# Nanobody substitutions against an Acinetobacter heme-binding protein

A phenylalanine on a helix of the target, a heme-binding protein from Acinetobacter, was the most distinctive residue of the site, touching three side chains of the starting nanobody. All structures and binding effects described here were predictions, plausible but never measured.

Target sequence: MKNIKDFIEKIEEIAVIQDVGLCVSLLDDKGEQIFFIKIGPAIPLSTEFSQLKAKTSYLFQADNHEVYASIKGLGQVALFDQNYCFIDGGKVVANPSGKKQYLGVSSTAPLKDKEIAEQLGQLLVRKV

Starting nanobody: EVQLVESGGGLVQAGGSLRLSCVASGIIVKNGLRAWYRQPPGNERDWVATIFVTFKKYADSVKGRFTVSRDNAKNTLYLQMNSLEPEDTATYYCWDGNNNIWGQGTLVTVSS

The two are predicted to dock like this:
């Protein structure tokens, strides 16, 4: 997606439709922040979780749920680490330019975070 | 304090195989986040493979040909590279994600 304004408008639309407060973090191909946005009343940790989910997808080169699905039966205590977040909502995005981006979504309804991240990720891979 | 040393690189003909090793000196997290990256001549460093606990993932360009594994008792990360192609020519780096430490690299050259 070349127009970040359109991306922000979609985030605002999703927050209304899903009736959630929403934090979205986006990292470039080197894991550096492109932007962060907070819409509506988010829970206290949504800022940190959105950022950590994006960073985790960068470090693992995988969506957060992919990592979690592989390890969930082996060691429950090891799933929580201050450096990683395997909770749904972190996503690797391969945009049309061929460079990867890393998205992290944390909302007031955590069970919706994965599908919100998928929706936003699809916008990032589309040409205008 | 932690140092990573890659080995096993060299010259190989297309279709051949190599096994890269990365030995860690010092304390690393057992089953922690480890990866292989590679830097082709004149290009940026590209992700190759990741391992964490039982999780493994590969770049599309190497899937089915490369296998990442580790031996926690020997503090060693491995990359088995089969069916090598000239496009696999690169300096290969191992990475420890828990400490954010890189090795110095081992050169793999695949001749046609």
């Amino acid at each position: 997606m070349k127009n970040i304004k359109d991306f922000i408008e979609k985030i605002e639309e999703i927050a209304v439709i899903q009736d959630v407060g929403l934090c979205v973090s986006l990292l470039d191909d080197k894991g550096e922040q492109i932007f962060f946005i907070k819409i509506g009343p988010a829970i206290p940790l949504s800022t940190e979780f959105s950022q950590l989910k994006a960073k985790t997808s960068y470090l693992f080169q995988a969506d957060n749920h992919e990592v979690y699905a592989s390890i969930k039966g082996l060691g429950q205590v090891a799933l929580f680490d201050q450096n990683y977040c395997f909770i749904d909502g972190g996503k690797v995005v391969a945009n049309p330019s061929g460079k990867k981006q890393y998205l992290g979504v944390s909302s007031t309804a955590p069970l919706k975070d994965k599908e919100i991240a998928e929706q936003l990720g699809q916008l990032l891979v589309r040409k205008v | 304090e932690v140092q990573l040393v890659e080995s096993g690189g060299g010259l190989v003909q297309a279709g051949g195989s190599l096994r890269l090793s990365c030995v860690a000196s010092g304390i690393i997290v057992k089953n922690g986040l480890r990866a292989w990256y590679r830097q082709p001549p004149g290009n940026e460093r590209d992700w190759v493979a990741t391992i964490f606990v039982t999780f493994k993932k590969y770049a599309d360009s190497v899937k089915g040909r490369f296998t990442v594994s580790r031996d926690n008792a020997k503090n060693t990360l491995y990359l088995q590279m089969n069916s090598l192609e000239p496009e696999d020519t690169a300096t290969y780096y191992c990475w420890d994600g828990n400490n954010n430490i890189w090795g110095q690299g081992t050169l793999v050259t695949v001749s046609s």

Numbering ran sequentially along each chain, without an antibody numbering scheme. The phenylalanine was target F60, and it met binder L33, T50 and F52. A script chose substitutions in the binder, and each candidate was compared with the incumbent, the best design up to that point.

## F52L and K57E

Both positions lay in CDR2. Binder F52 rested against target F60, V67, I71 and F86, while binder K57 touched A62, hydrogen-bonded to the Q61 backbone and formed a salt bridge with E66. The candidate was inferior by the score.

It had no reliable pose. Leucine offered less hydrophobic surface, and glutamate may have repelled target E66, but the two effects could not be separated.

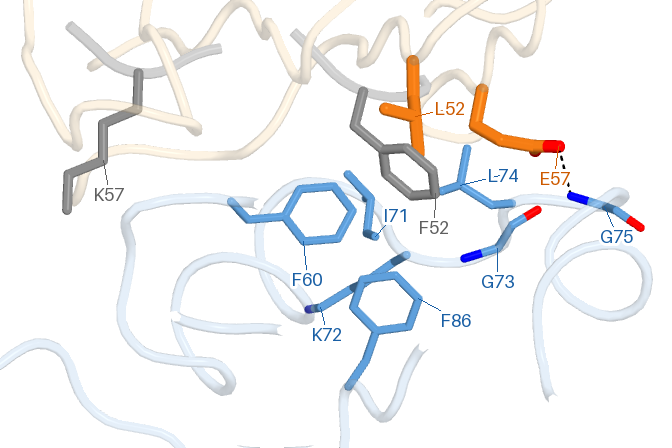
F52L and K57E, with old side chains in gray, new ones in orange and target residues, including F60, I71 and F86, in blue. Each close-up shows one of several predicted models, with close polar atoms joined by dashes; only those that persist from model to model count as bonds in the text.

## F55Y

Binder F55, in CDR2, lay against target A62, E66, V67 and S70, and its backbone hydrogen-bonded to S70. The predicted effect of tyrosine was negative.

The complex could not be modelled with confidence. The added hydroxyl may have lacked room or a polar partner against this helix.

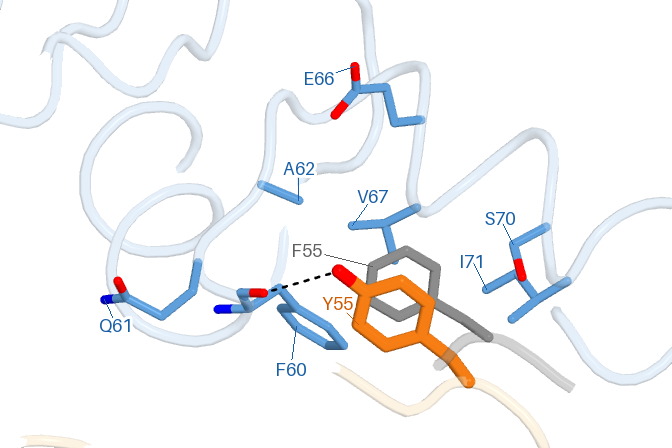
F55Y with target A62, E66, V67 and S70.

## V29S and K30R

Neither V29 nor K30 of the binder's CDR1 made a lasting contact with the target. The double substitution proved superior by the score and became the incumbent.

The new residues also lacked steady contacts, so the interface did not explain the gain. An effect on loop shape was possible, but neither substitution could be credited alone.

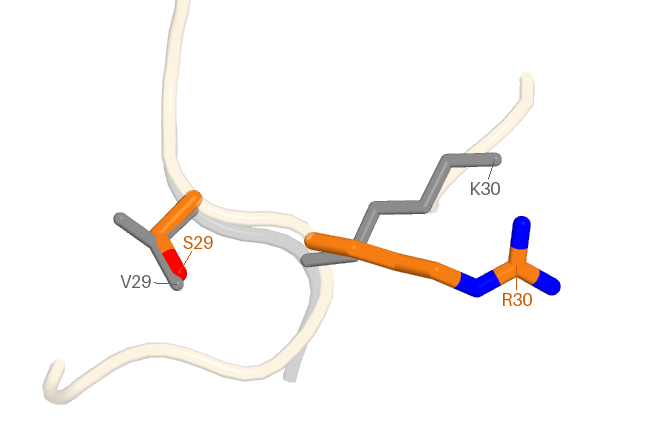
V29S and K30R, with no target residue near enough to be drawn.

## K57R

This substitution kept the positive charge of binder K57, which engaged target Q61, A62 and E66. Its predicted effect was strongly negative.

No dependable pose emerged. Charge alone seemed insufficient here, perhaps because the broad guanidinium group fitted less well than lysine's compact amine.

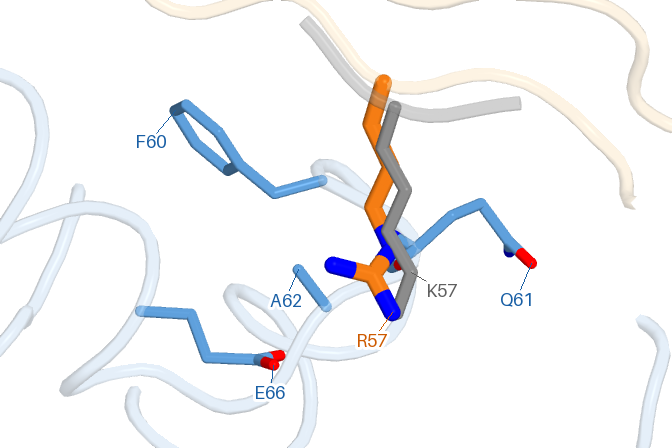
K57R with target F60, Q61, A62 and E66.

## L33R and T54Y

Binder L33, in CDR1, covered target L59, F60 and Y84. Binder T54, in CDR2, hydrogen-bonded to both the side chain and backbone of target S70. By the score, the pair was far inferior.

The binder's placement became uncertain. Arginine may have brought charge into a hydrophobic patch, and tyrosine may have been too long for the bonds to S70; either could have caused the loss.

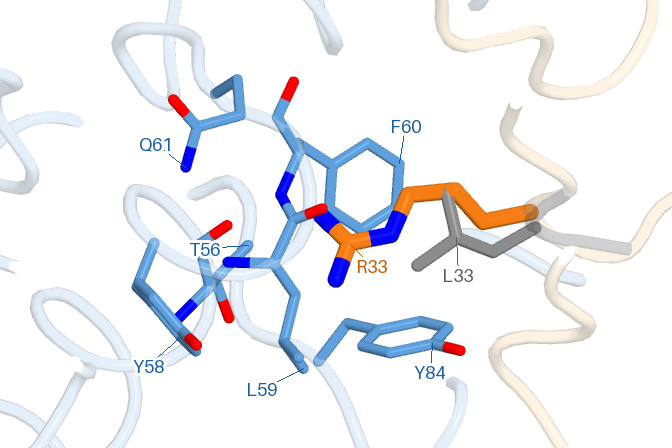
L33R overlaid on the incumbent's pose, with target L59, F60 and Y84.

## F52Y

In the incumbent, binder F52 sat among target F60, I71, Y84 and F86. Adding a hydroxyl had a positive predicted effect, and Y52 was carried forward.

The ring retained F60, Y84 and F86, though not I71. Binder T50 gained a hydrogen bond to the target F60 backbone, and the binder T54 backbone gained one to S70. Tyrosine may therefore have seated the whole loop more favorably while preserving most of the ring's packing.

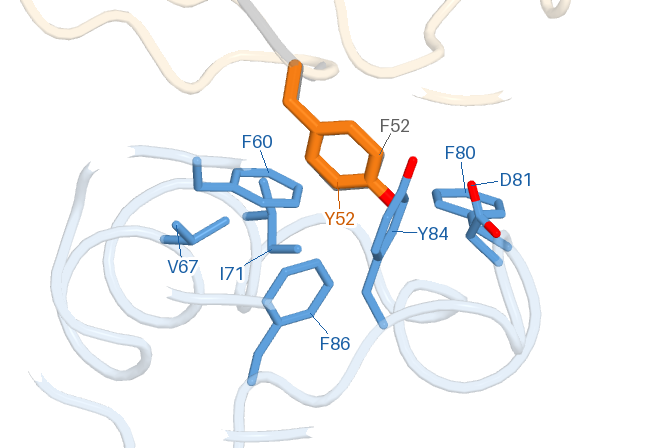
F52Y with target F60, I71, D81, Y84 and F86.

## T54N

Binder T54 now hydrogen-bonded to target S70 through both its side chain and its backbone. With asparagine the score was essentially unchanged, and the incumbent stayed.

N54 kept a bond to the S70 backbone and touched target L74. Binder V53 lost contact with I71, and binder F55 lost its backbone bond to S70. Another small polar residue was apparently tolerated, although the contacts did not show how the losses were offset.

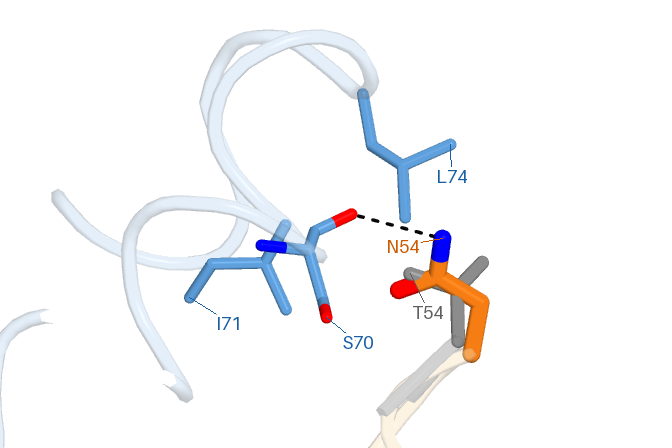
T54N with target S70, I71 and L74.

## V53R

Binder V53, in CDR2, touched target I71 and L74. The arginine candidate was superior by the score and replaced the incumbent.

R53 kept both contacts and reached target A78, while binder T54 gained contact with L74. Arginine's long aliphatic stem probably covered more of this hydrophobic surface while leaving its charge exposed to water.

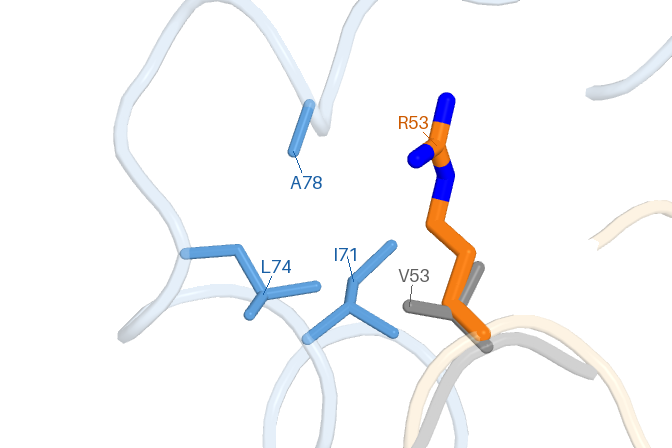
V53R with target I71, L74 and A78.

## K57R revisited

In the new incumbent, binder K57 still engaged target Q61, A62 and E66. Arginine was far inferior by the score here too.

This time a pose was obtained, and R57 reproduced all of lysine's contacts, including the salt bridge. However, binder T50 lost both its packing and its hydrogen bond with target F60. The larger head group may have been accommodated at the expense of this neighboring part of the interface.

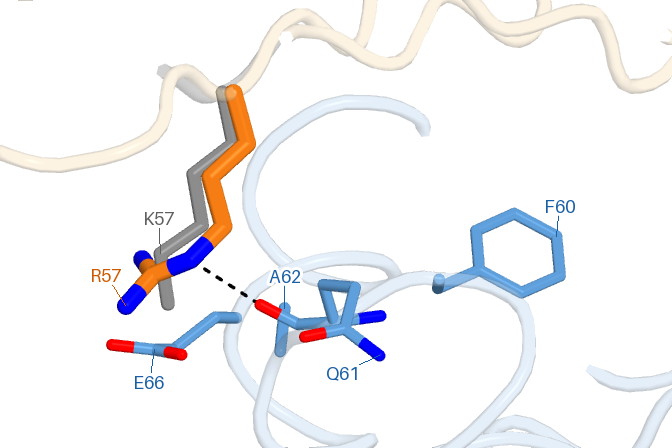
K57R with target F60, Q61, A62 and E66.

## Y52F and N98E

By this stage, binder Y52 contacted target F60, I71, Y84 and F86 and also hydrogen-bonded to D81. Binder N98, in CDR3, hydrogen-bonded to target Y84. Together, the substitutions had a negative predicted effect.

F52 kept the packing but could not bond to D81, which instead formed a salt bridge with binder R53. E98 retained the bond to Y84 and also lay against it. Loss of the hydroxyl was a plausible cause, consistent with the earlier F52Y result, although glutamate may have contributed.

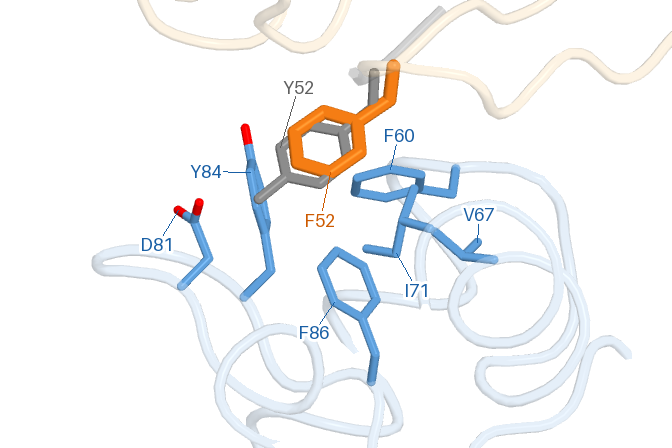
Y52F with target F60, I71, D81, Y84 and F86.

## W95M

Binder W95, in CDR3, rested on target L59. The predicted effect of methionine was neutral, so tryptophan was retained.

M95 made no persistent target contact, but binder N98 gained packing and a backbone hydrogen bond with target Y84. Either the L59 contact mattered little or these gains compensated for it.

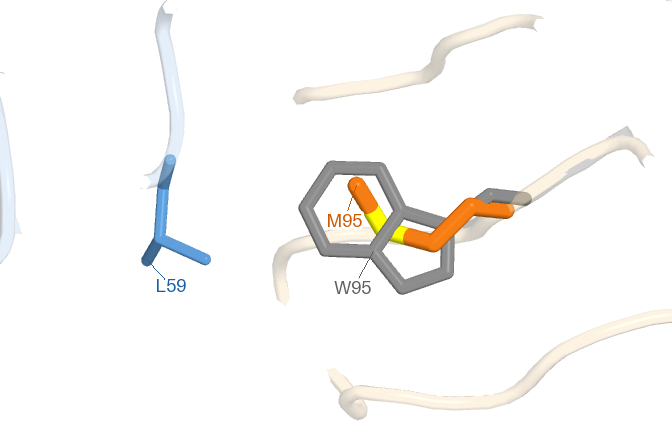
W95M with target L59.

## T54F

Binder T54 held its hydrogen bonds to target S70 and touched L74. Phenylalanine gave a candidate that was inferior by the score.

F54 only grazed S70, and binder Y52 lost contact with target I71. The ring could not replace threonine's side-chain hydrogen bonds and apparently found no useful packing in exchange.

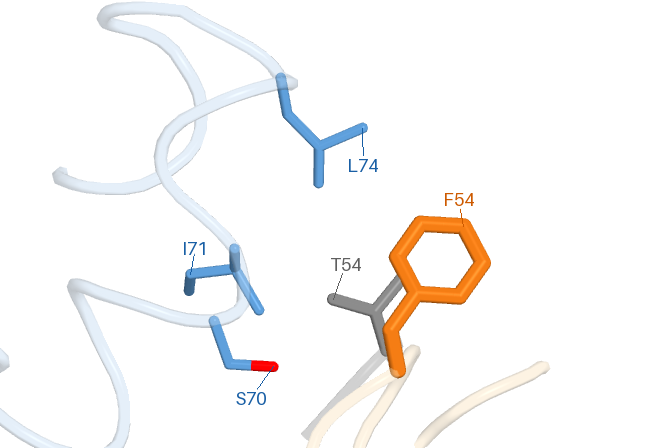
T54F with target S70, I71 and L74.

## T50E

Binder T50, in CDR2, lay against target F60 and hydrogen-bonded to its backbone. Glutamate had a large negative predicted effect.

No convincing pose was found. A longer, charged side chain probably could not fit beside the aromatic ring, and its carboxylate could not donate a hydrogen bond as threonine's hydroxyl could.

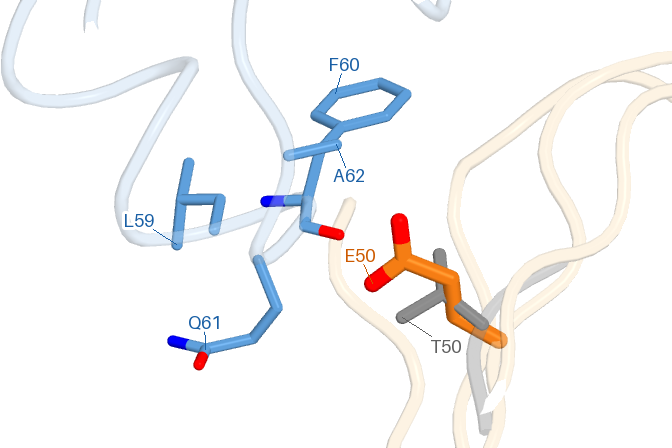
T50E overlaid on the incumbent's pose, with target L59, F60, Q61 and A62.

## F55Y revisited

Binder F55 now touched target F60 as well as A62, E66, V67 and S70. Tyrosine was far inferior by the score in this background.

Again the pose was unreliable. Both results suggested a snug site with no place for a hydroxyl, unlike position 52, where target D81 could accept one.

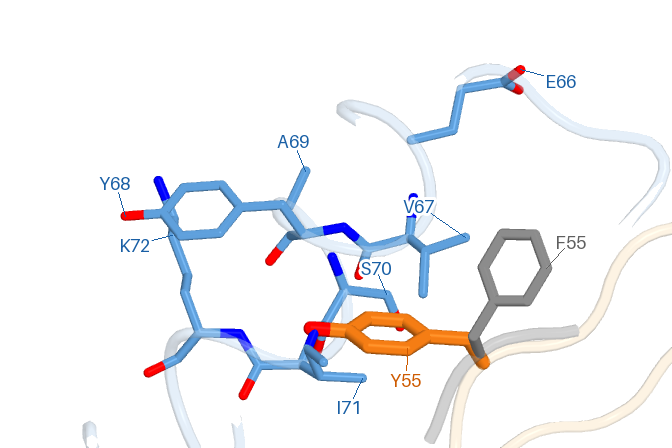
F55Y overlaid on the incumbent's pose, with target E66, V67, S70 and I71.

## T54K

Lysine replaced binder T54, the residue bonded to target S70 and resting on L74. The predicted effect was markedly negative.

The binder shifted, K54 had no stable target contact, and binder F55 lost its backbone bond to S70. Taken with the asparagine and phenylalanine results, this suggested that the position needed a short polar side chain able to bond close to the helix.

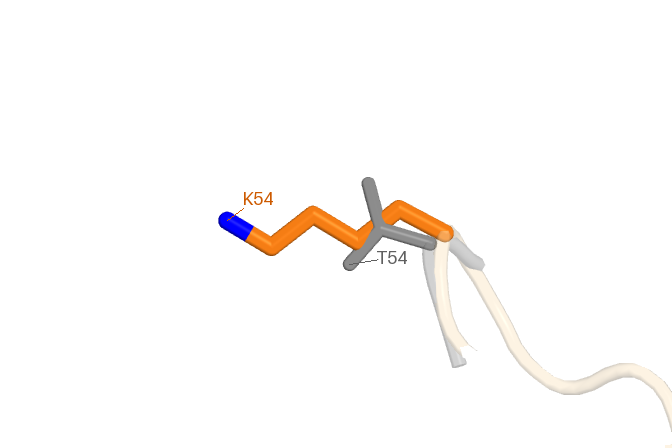
T54K, with the incumbent overlaid on the candidate's pose and no target residue near enough to be drawn.

## Y52N

Binder Y52 combined packing against target F60, I71, Y84 and F86 with a hydrogen bond to D81. The asparagine candidate scored as far inferior.

Its position on the target was unresolved. Asparagine was probably too short and polar to fill the hydrophobic pocket.

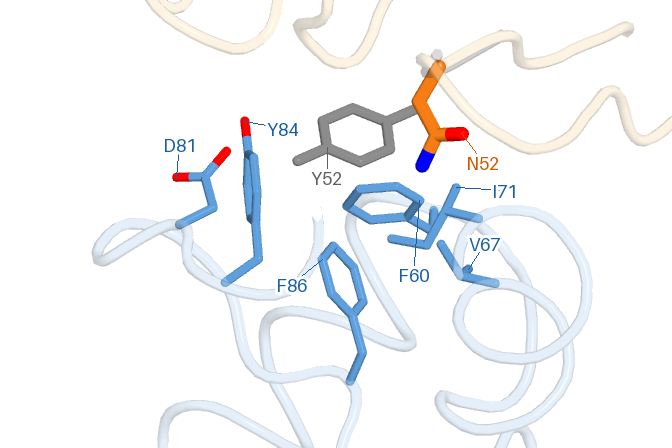
Y52N overlaid on the incumbent's pose, with target F60, I71, D81, Y84 and F86.

## G97R

Binder G97, in CDR3, made only a glancing contact with target Y84. For arginine, the predicted effect was strongly negative.

The candidate lacked a trustworthy pose. Glycine may have been needed for the loop's backbone shape, or because there was no room for a large side chain.

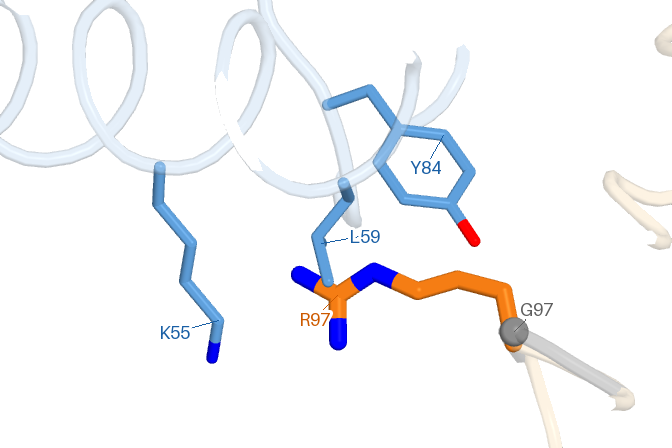
G97R overlaid on the incumbent's pose, with target K55, L59 and Y84.

## Y52W

This substitution enlarged the ring of binder Y52, which occupied the pocket around target F60 and bonded to D81. By the score, it was far inferior.

W52 kept the packing contacts and added target V67, but lost the bond to D81. Binder T50 lost its hydrogen bond to F60, and binder R53 lost I71 and L74. The indole probably displaced neighboring loop residues from the target.

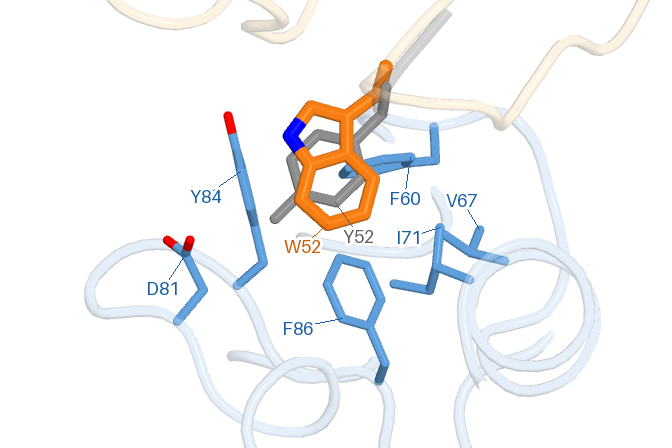
Y52W with target F60, V67, I71, D81, Y84 and F86.

## Y52H

Histidine placed a smaller ring where binder Y52 had met target F60, I71, D81, Y84 and F86. A large negative effect was predicted.

No pose could be assigned with confidence. Imidazole was probably too polar for the pocket and too short to reach D81.

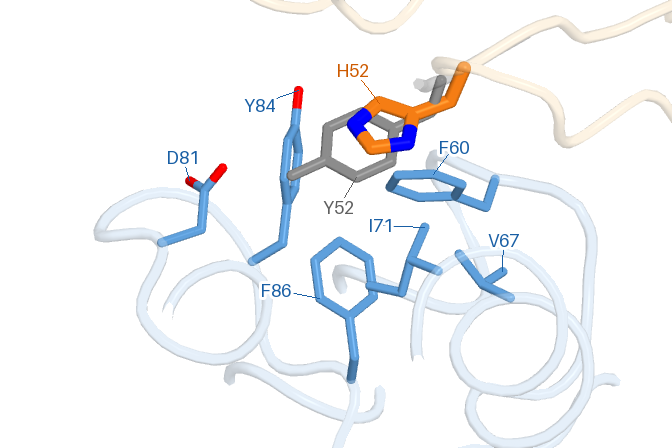
Y52H overlaid on the incumbent's pose, with target F60, I71, D81, Y84 and F86.

## Final design and preferences of the site

The best design overall carried V29S, K30R, F52Y and V53R. It was far superior to the start by the score, and its interface was predicted with confidence.

Final nanobody: EVQLVESGGGLVQAGGSLRLSCVASGIISRNGLRAWYRQPPGNERDWVATIYRTFKKYADSVKGRFTVSRDNAKNTLYLQMNSLEPEDTATYYCWDGNNNIWGQGTLVTVSS

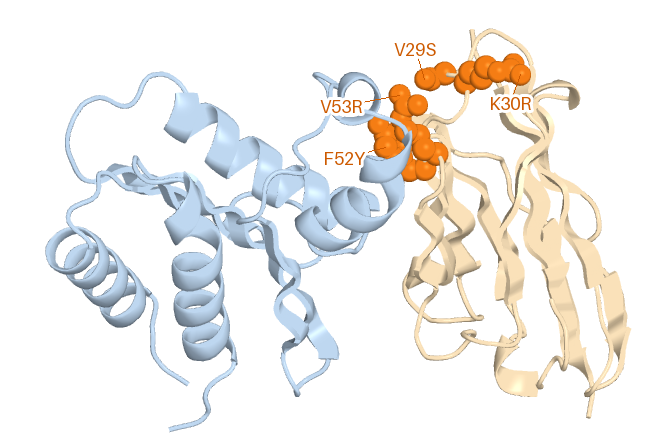
The final complex, with the target in pale blue, the binder in pale orange and side chains that differ from the start as orange spheres.

CDR2 carried most of the modelled interface, surrounding target F60 together with binder L33. At the edges, binder W47 touched target Q61, N98 bonded to Y84, and E44 formed salt bridges with target K30 and K99 despite lying near D29. Binder W95 appeared replaceable, and the benefit of S29 and R30 remained unexplained.

The predictions favored tyrosine at binder position 52, with its ring in the hydrophobic pocket and its hydroxyl at target D81, and arginine at 53, extending over I71, L74 and A78. They also favored keeping threonine at 50 beside F60, a small polar residue at 54 for S70, phenylalanine at 55, lysine at 57 opposite E66, and glycine at 97.

They disfavored smaller or larger residues at 52, long or aromatic side chains at 54, a hydroxyl at 55, glutamate at 50, and arginine at 57 or 97. Arginine at 33 was suspect, but was tried only in combination. Even conservative substitutions were predicted to be costly when they loosened neighboring contacts with target F60.